Interviewer: One arginine on this target meets a helix and a loop of the binder at once. The target is a NusG-like N-terminal domain-containing protein from Spirochaetales, possibly just one domain of it, and its partner is a 76-residue minibinder.

The target sequence is: MKYFAVQVRTLKEDAYIQRLNDYLSFRADKQDFMFPKRRLSIRRMGKTTDEIRPIFPGYIFVAAETIDPELFAVMRSTRDFTRFLKNNKEITPITGHDLSVLQHFLSFGAVADTSVVSFDKDDRIVVKSGPMQGLEGFIVKVDKRKRRAKISLDFAKETFLIDLAFDVLEENPNELQR

The starting binder is: DEEKEREIRELARRMRGIIARLRKNGIDEAELVTLAMLLVRLSVVVNEIVEDDEDPLMLLAKDFGDMVKELVDASR

This is the structural model for those sequences.
Amino acid sequence: MKYFAVQVRTLKEDAYIQRLNDYLSFRADKQDFMFPKRRLSIRRMGKTTDEIRPIFPGYIFVAAETIDPELFAVMRSTRDFTRFLKNNKEITPITGHDLSVLQHFLSFGAVADTSVVSFDKDDRIVVKSGPMQGLEGFIVKVDKRKRRAKISLDFAKETFLIDLAFDVLEENPNELQR
Amino acid sequence: DEEKEREIRELARRMRGIIARLRKNGIDEAELVTLAMLLVRLSVVVNEIVEDDEDPLMLLAKDFGDMVKELVDASR
């Protein structure tokens, strides 16, 4: 099984996938189109809501052994398509580090949920579970008030600065004394 | 290629006919399937002769795709 990256118009990724699924619905062979997302807490006007945001804005992914000519033709002629990587004449599968990063986020399903963390006595973040696990070395900033960690990821020759949300595990014995 | 351009014109004529019927008479699932199959064939033929994404034929295929999406959405 191989994975291919496809650039589409930013903010149109879900609609683009929906169009493809609709156009190809008569075929017995279903194609896997993926658009990984992350859950993020957004504070607005003093209220906090959970929102679903892209991990890689402007990119969707195709799981296939090859991109056959019919699939290529349909994807190219569908609104908001930009290009296959590397380009439409040299479609190459994702390999190496990029594949590891993609597979990490895919392992959490369509939406990578909030990580669970704690802070040690040196105020260092300790990831207990969730999408931040395994990405600790890429953390460039922790915002305890907003409960977000900013992750710097190199992917497809670009650098993505991605906020991942966390919940703090309450394991402080001293809190029982108060 | 003149033969492929002729095929594109015929596909467009057939699709316009189906779209007009669906808009007038309401959604018919069998005709939606036929429409989707024709869109895929149109995409293939257009891709075989068009190199420039700004070519009117590429835009035609995208516009038919938009009409198919509209009708599928209406069927839900």

How do they fit together?

Designer: All the structures and binding outcomes here come from computation, and none from measurement. That arginine, target Arg76, meets binder helix 2, the following loop and the start of helix 3. Helix 2 also covers target Phe26, Ala73 and Val74, while helix 3 runs past target Arg79, Tyr23, Arg19 and Asp22. Each variant is compared with the baseline, the best design so far.

Interviewer: What does M37Q do in helix 2?

Designer: The calculation favors it, so it enters the baseline. Methionine and glutamine both lie against target Phe26, and the contacts don't explain the gain. Possibly a polar amide suits a partly exposed position better.

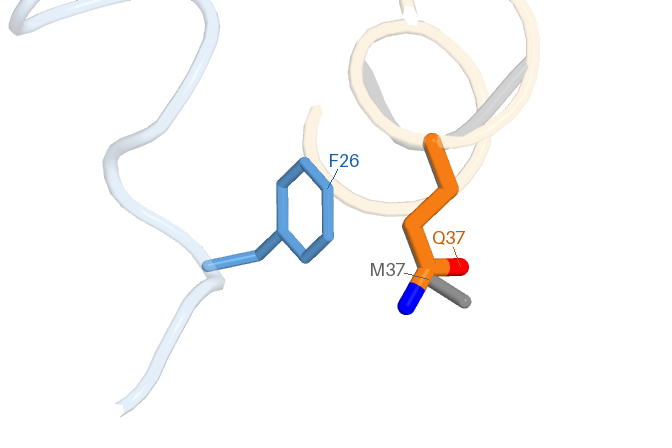
M37Q beside target Phe26, with the old side chain gray, the new one orange and target residues blue. Throughout, dashed lines are the polar contacts of just the one model drawn; the description keeps to bonds found in a majority of the models.

Interviewer: And K62Q, in helix 3?

Designer: This replacement is favored and is carried forward with Gln37. The lysine rests on target Ser77, whereas glutamine rests on target Arg79, and binder Asp66 gains packing against that arginine too. Removing a positive charge near Arg79 plausibly lets it settle against the binder.

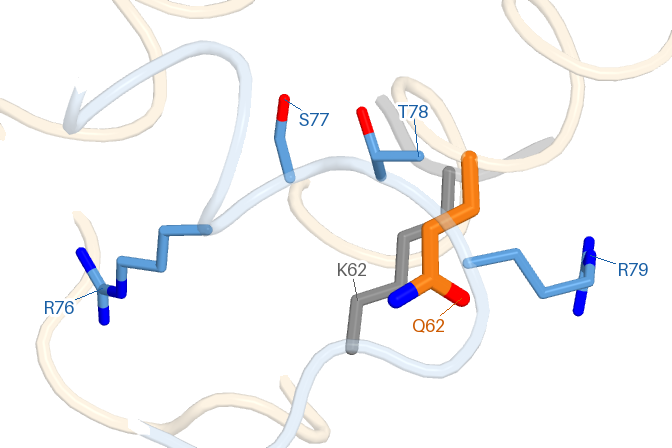
K62Q with target Arg76, Ser77, Thr78 and Arg79.

Interviewer: How does V44H fare in helix 2?

Designer: It is disfavored, so valine stays. Val44 packs against target Glu70, while histidine only grazes target Pro69, Glu70 and Ala73. The compact branched side chain seems to fit this surface better than a polar ring.

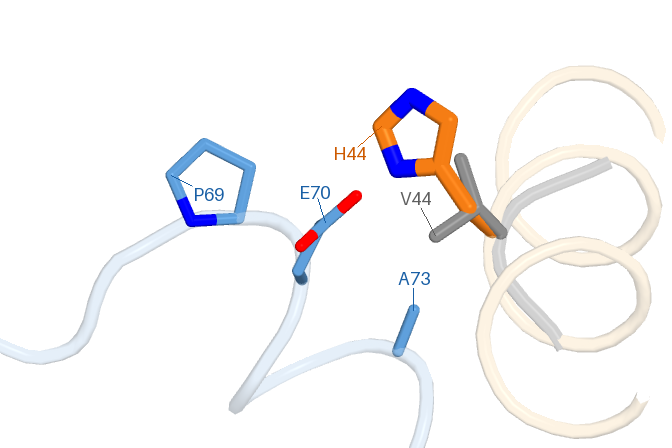
V44H with target Pro69, Glu70 and Ala73.

Interviewer: What about V33L, earlier in that helix?

Designer: The calculation is indifferent, and the baseline stands. Valine scarcely reaches target Phe26, and the longer leucine does pack against it, but that added contact brings no predicted benefit.

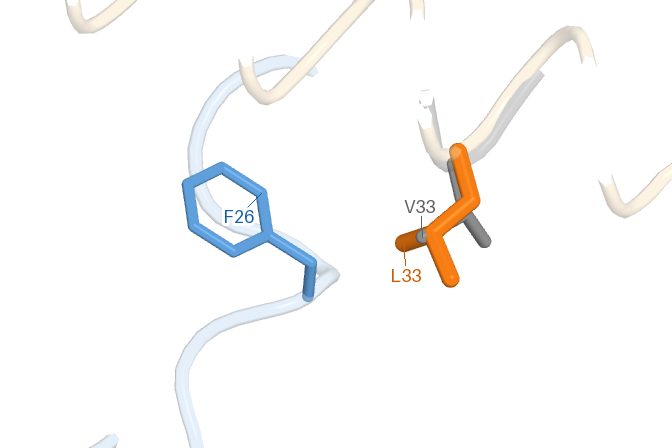
V33L near target Phe26.

Interviewer: What happens with N47V, also in helix 2?

Designer: It is strongly disfavored. Both side chains sit against target Phe72 and Ala73, but only asparagine hydrogen-bonds to target Arg76. Valine is similar in size and has no polar group to offer, so the missing bond is the likely cost.

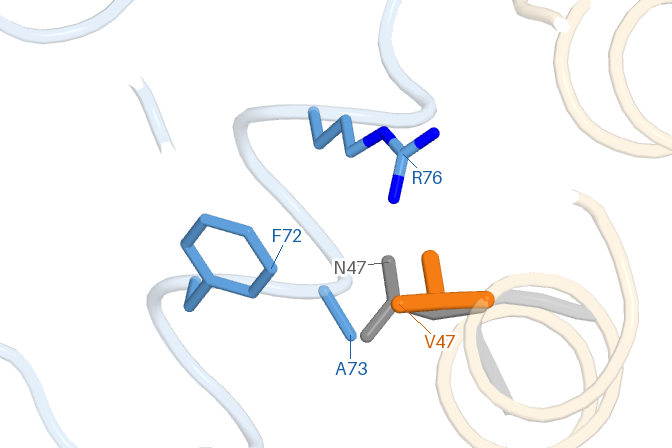
N47V with target Phe72, Ala73 and Arg76.

Interviewer: And V40K, in the middle of that helix?

Designer: The calculation disfavors it heavily. Val40 nestles among target Phe26, Glu70 and Val74. With lysine, the complex has no reliably predicted arrangement, so there are no new contacts to interpret. I infer that a long, charged chain suits this largely nonpolar patch poorly.

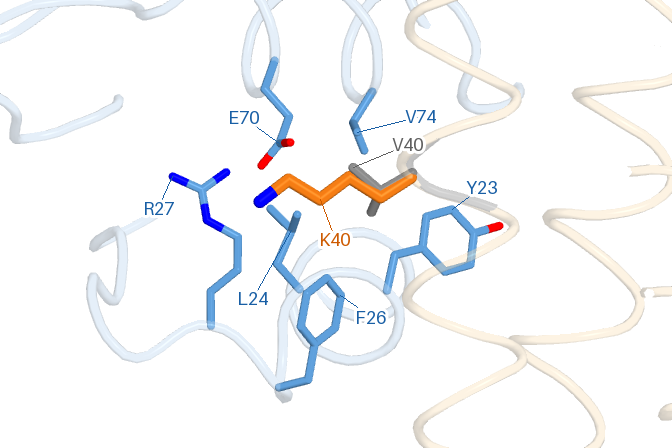
V40K laid onto the baseline's pose, with target Tyr23, Leu24, Phe26, Arg27, Glu70 and Val74.

Interviewer: One turn along, what comes of S43W?

Designer: That variant is disfavored. Serine touches target Ala73 and Val74 and hydrogen-bonds to target Ser77. Tryptophan packs against all three, plus target Tyr23, but gives up the bond. Other contacts shift: binder Val44 gains target Ala73, binder Asn47 trades packing on target Phe72 for packing on Arg76 and a bond to Ser77, and binder Gln62 leaves target Arg79. The bulk appears to disturb a fit that serine allows.

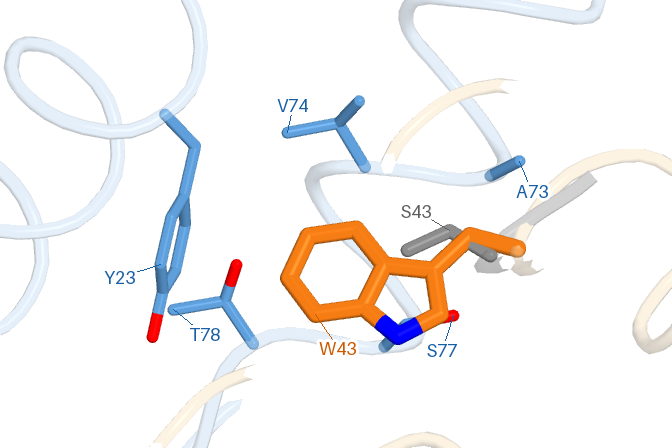
S43W with target Tyr23, Ala73, Val74, Ser77 and Thr78.

Interviewer: Back at binder position 37, how does Q37W compare?

Designer: It is neither favored nor disfavored, so Gln37 remains. Tryptophan leans on target Phe26 just as glutamine does. Since such different residues do equally well, polarity alone can't account for glutamine's advantage over methionine.

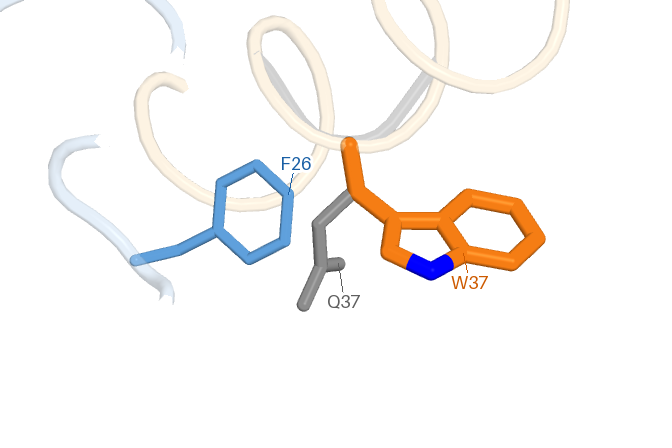
Q37W beside target Phe26.

Interviewer: What does V72L do, late in helix 3?

Designer: The result is essentially unchanged, and valine is kept. Either residue contacts target Asp22, whose charged side chain probably has little to gain from extra hydrocarbon.

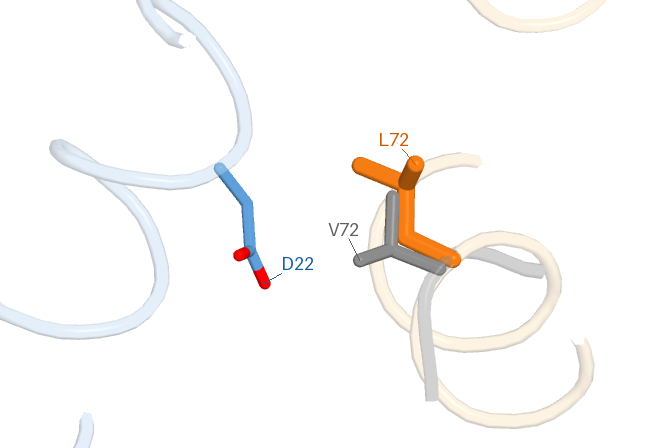
V72L beside target Asp22.

Interviewer: And D53G, in the loop between helices 2 and 3?

Designer: It is disfavored by a wide margin. Asp53 forms a salt bridge with target Arg76, while the glycine variant can't be placed on the target with any certainty. Glycine removes the negative charge and makes a backbone more flexible, and either effect could be responsible.

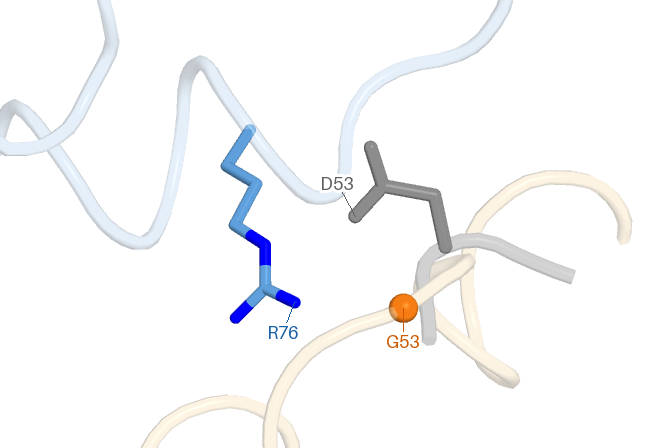
D53G laid onto the baseline's pose, with target Arg76.

Interviewer: How is K69R received in helix 3?

Designer: The calculation disfavors it. Lysine lies along target Arg19. Arginine keeps that contact, reaches target Gln18 and adds a salt bridge to target Asp22. Those look like gains, so the contacts leave this result unexplained.

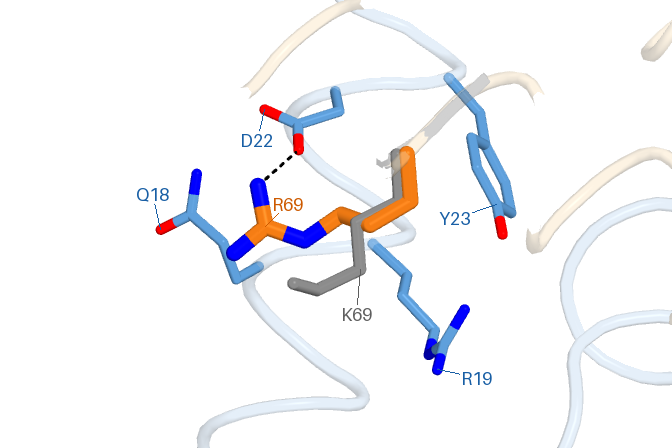
K69R with target Gln18, Arg19, Asp22 and Tyr23.

Interviewer: Returning to helix 2, what about V40R?

Designer: It is strongly disfavored. Arginine keeps valine's contacts with target Glu70 and Val74, adds a salt bridge to Glu70, touches target Arg27 and hydrogen-bonds to the backbone of target Tyr23. However, both it and binder Gln37 lose target Phe26, and binder Asp66 stops packing on target Arg79. Binder Val33 and Val44 pick up target Phe26 and Ala73, respectively. Taken with lysine, this suggests that new polar contacts can't replace valine's compact nonpolar fit.

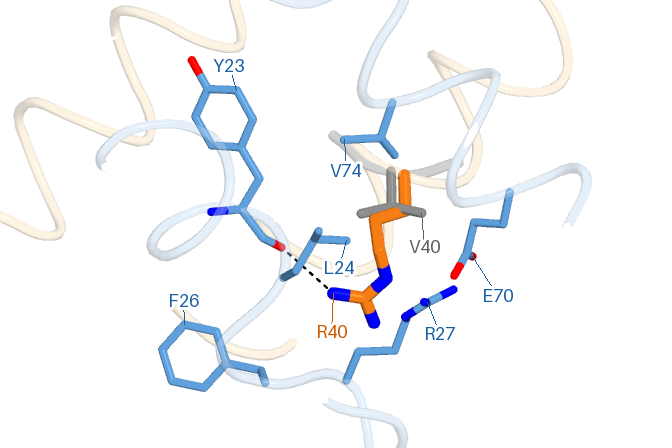
V40R with target Tyr23, Leu24, Phe26, Arg27, Glu70 and Val74.

Interviewer: What is the outcome for V50W, in the loop?

Designer: The calculation sharply disfavors this replacement. Both residues hydrogen-bond to target Arg76 through the backbone, so the contacts show no cause. Perhaps the loop has trouble accommodating so large a ring.

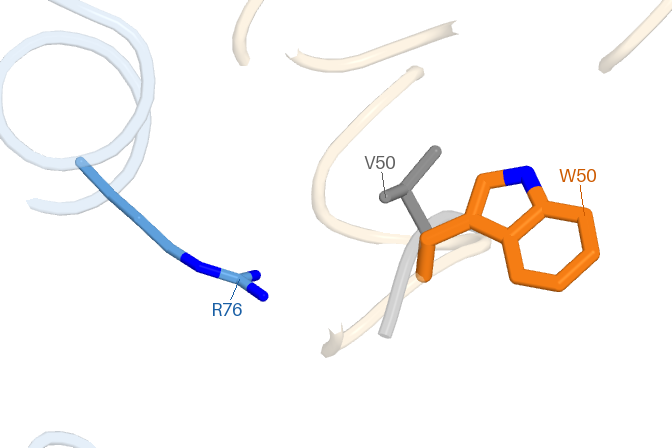
V50W near target Arg76.

Interviewer: And G65L, within helix 3?

Designer: It is heavily disfavored. Leucine retains glycine's backbone hydrogen bond to target Tyr23 and adds packing on target Tyr23 and Ser77, while binder Lys69 gains a salt bridge to target Asp22. But binder Gln37 and Val40 both come off target Phe26, and binder Ser43 loses its bond to Ser77. The new side chain may act as a wedge that displaces helix 2.

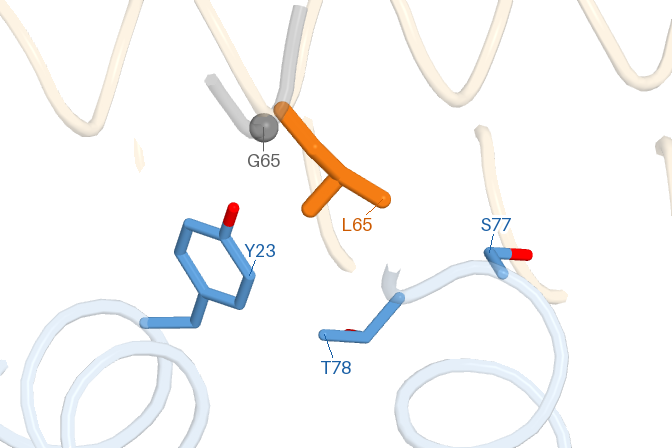
G65L with target Tyr23, Ser77 and Thr78.

Interviewer: How does V68T do, a turn further on?

Designer: The calculation has no real preference, and valine stays. Threonine has nearly the same branched shape and likewise sits against target Tyr23, so shape may matter more here than polarity.

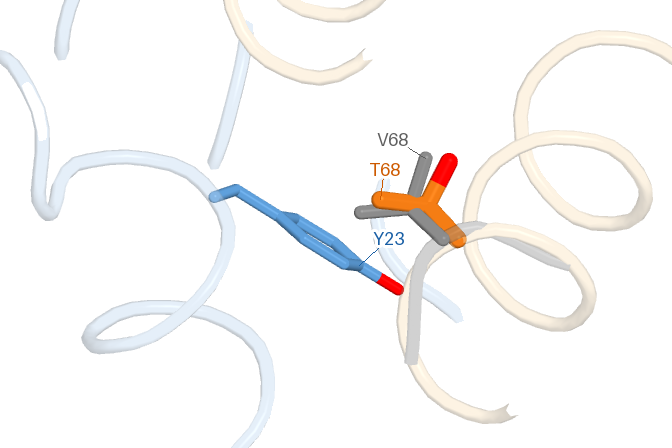
V68T beside target Tyr23.

Interviewer: What about Q62H, in the same helix?

Designer: It comes out about level, leaving Gln62 in place. Histidine keeps the contact with target Arg79 and adds target Thr78. Being mostly uncharged, it fits the idea that shedding lysine's charge is what helps here.

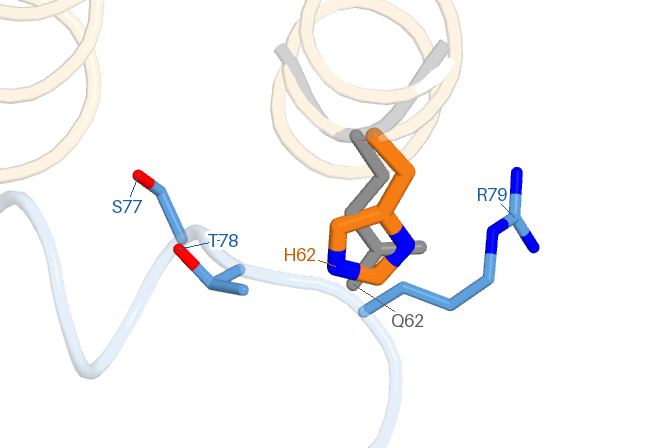
Q62H with target Ser77, Thr78 and Arg79.

Interviewer: Which design is best overall?

Designer: The one carrying M37Q and K62Q. The calculation strongly favors it over the start, and its interface is predicted with confidence.

Its sequence is: DEEKEREIRELARRMRGIIARLRKNGIDEAELVTLAQLLVRLSVVVNEIVEDDEDPLMLLAQDFGDMVKELVDASR

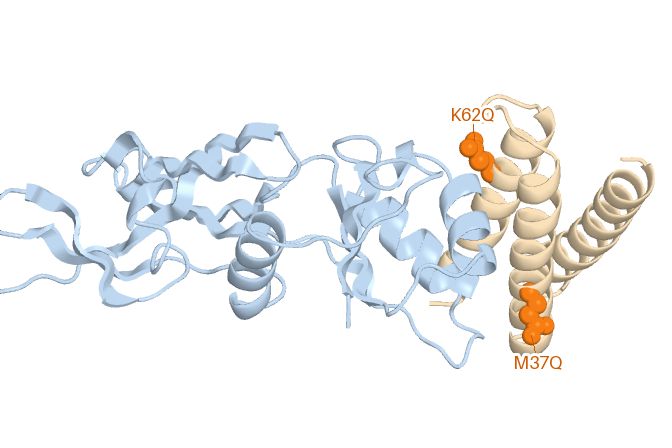
The whole final complex, with the target pale blue, the binder pale orange and the M37Q and K62Q side chains as orange spheres.

Interviewer: So what does this target want from a binder?

Designer: The predictions favor polar partners for target Arg76: an amide at binder position 47 and a carboxylate at 53, with valine preferred to tryptophan at 50 in the loop. Against target Phe26 and Val74, they favor a compact nonpolar residue at binder position 40, and valine beats histidine nearby at 44. Around target Tyr23 and Ser77 they favor small residues, the binder's hydrogen-bonding Ser43 and its Gly65.

Beside target Arg79, binder position 62 does better with glutamine or histidine than with lysine. Position 37 takes glutamine or tryptophan over methionine, and 33, 68 and 72 tolerate the conservative replacements tried. The changes to avoid, by these predictions, are long positive side chains at 40, bulk at 43, 50 or 65, arginine at 69, and removing the polar groups that hold target Arg76. Extra contacts alone are a poor guide to predicted binding, especially when they displace existing ones.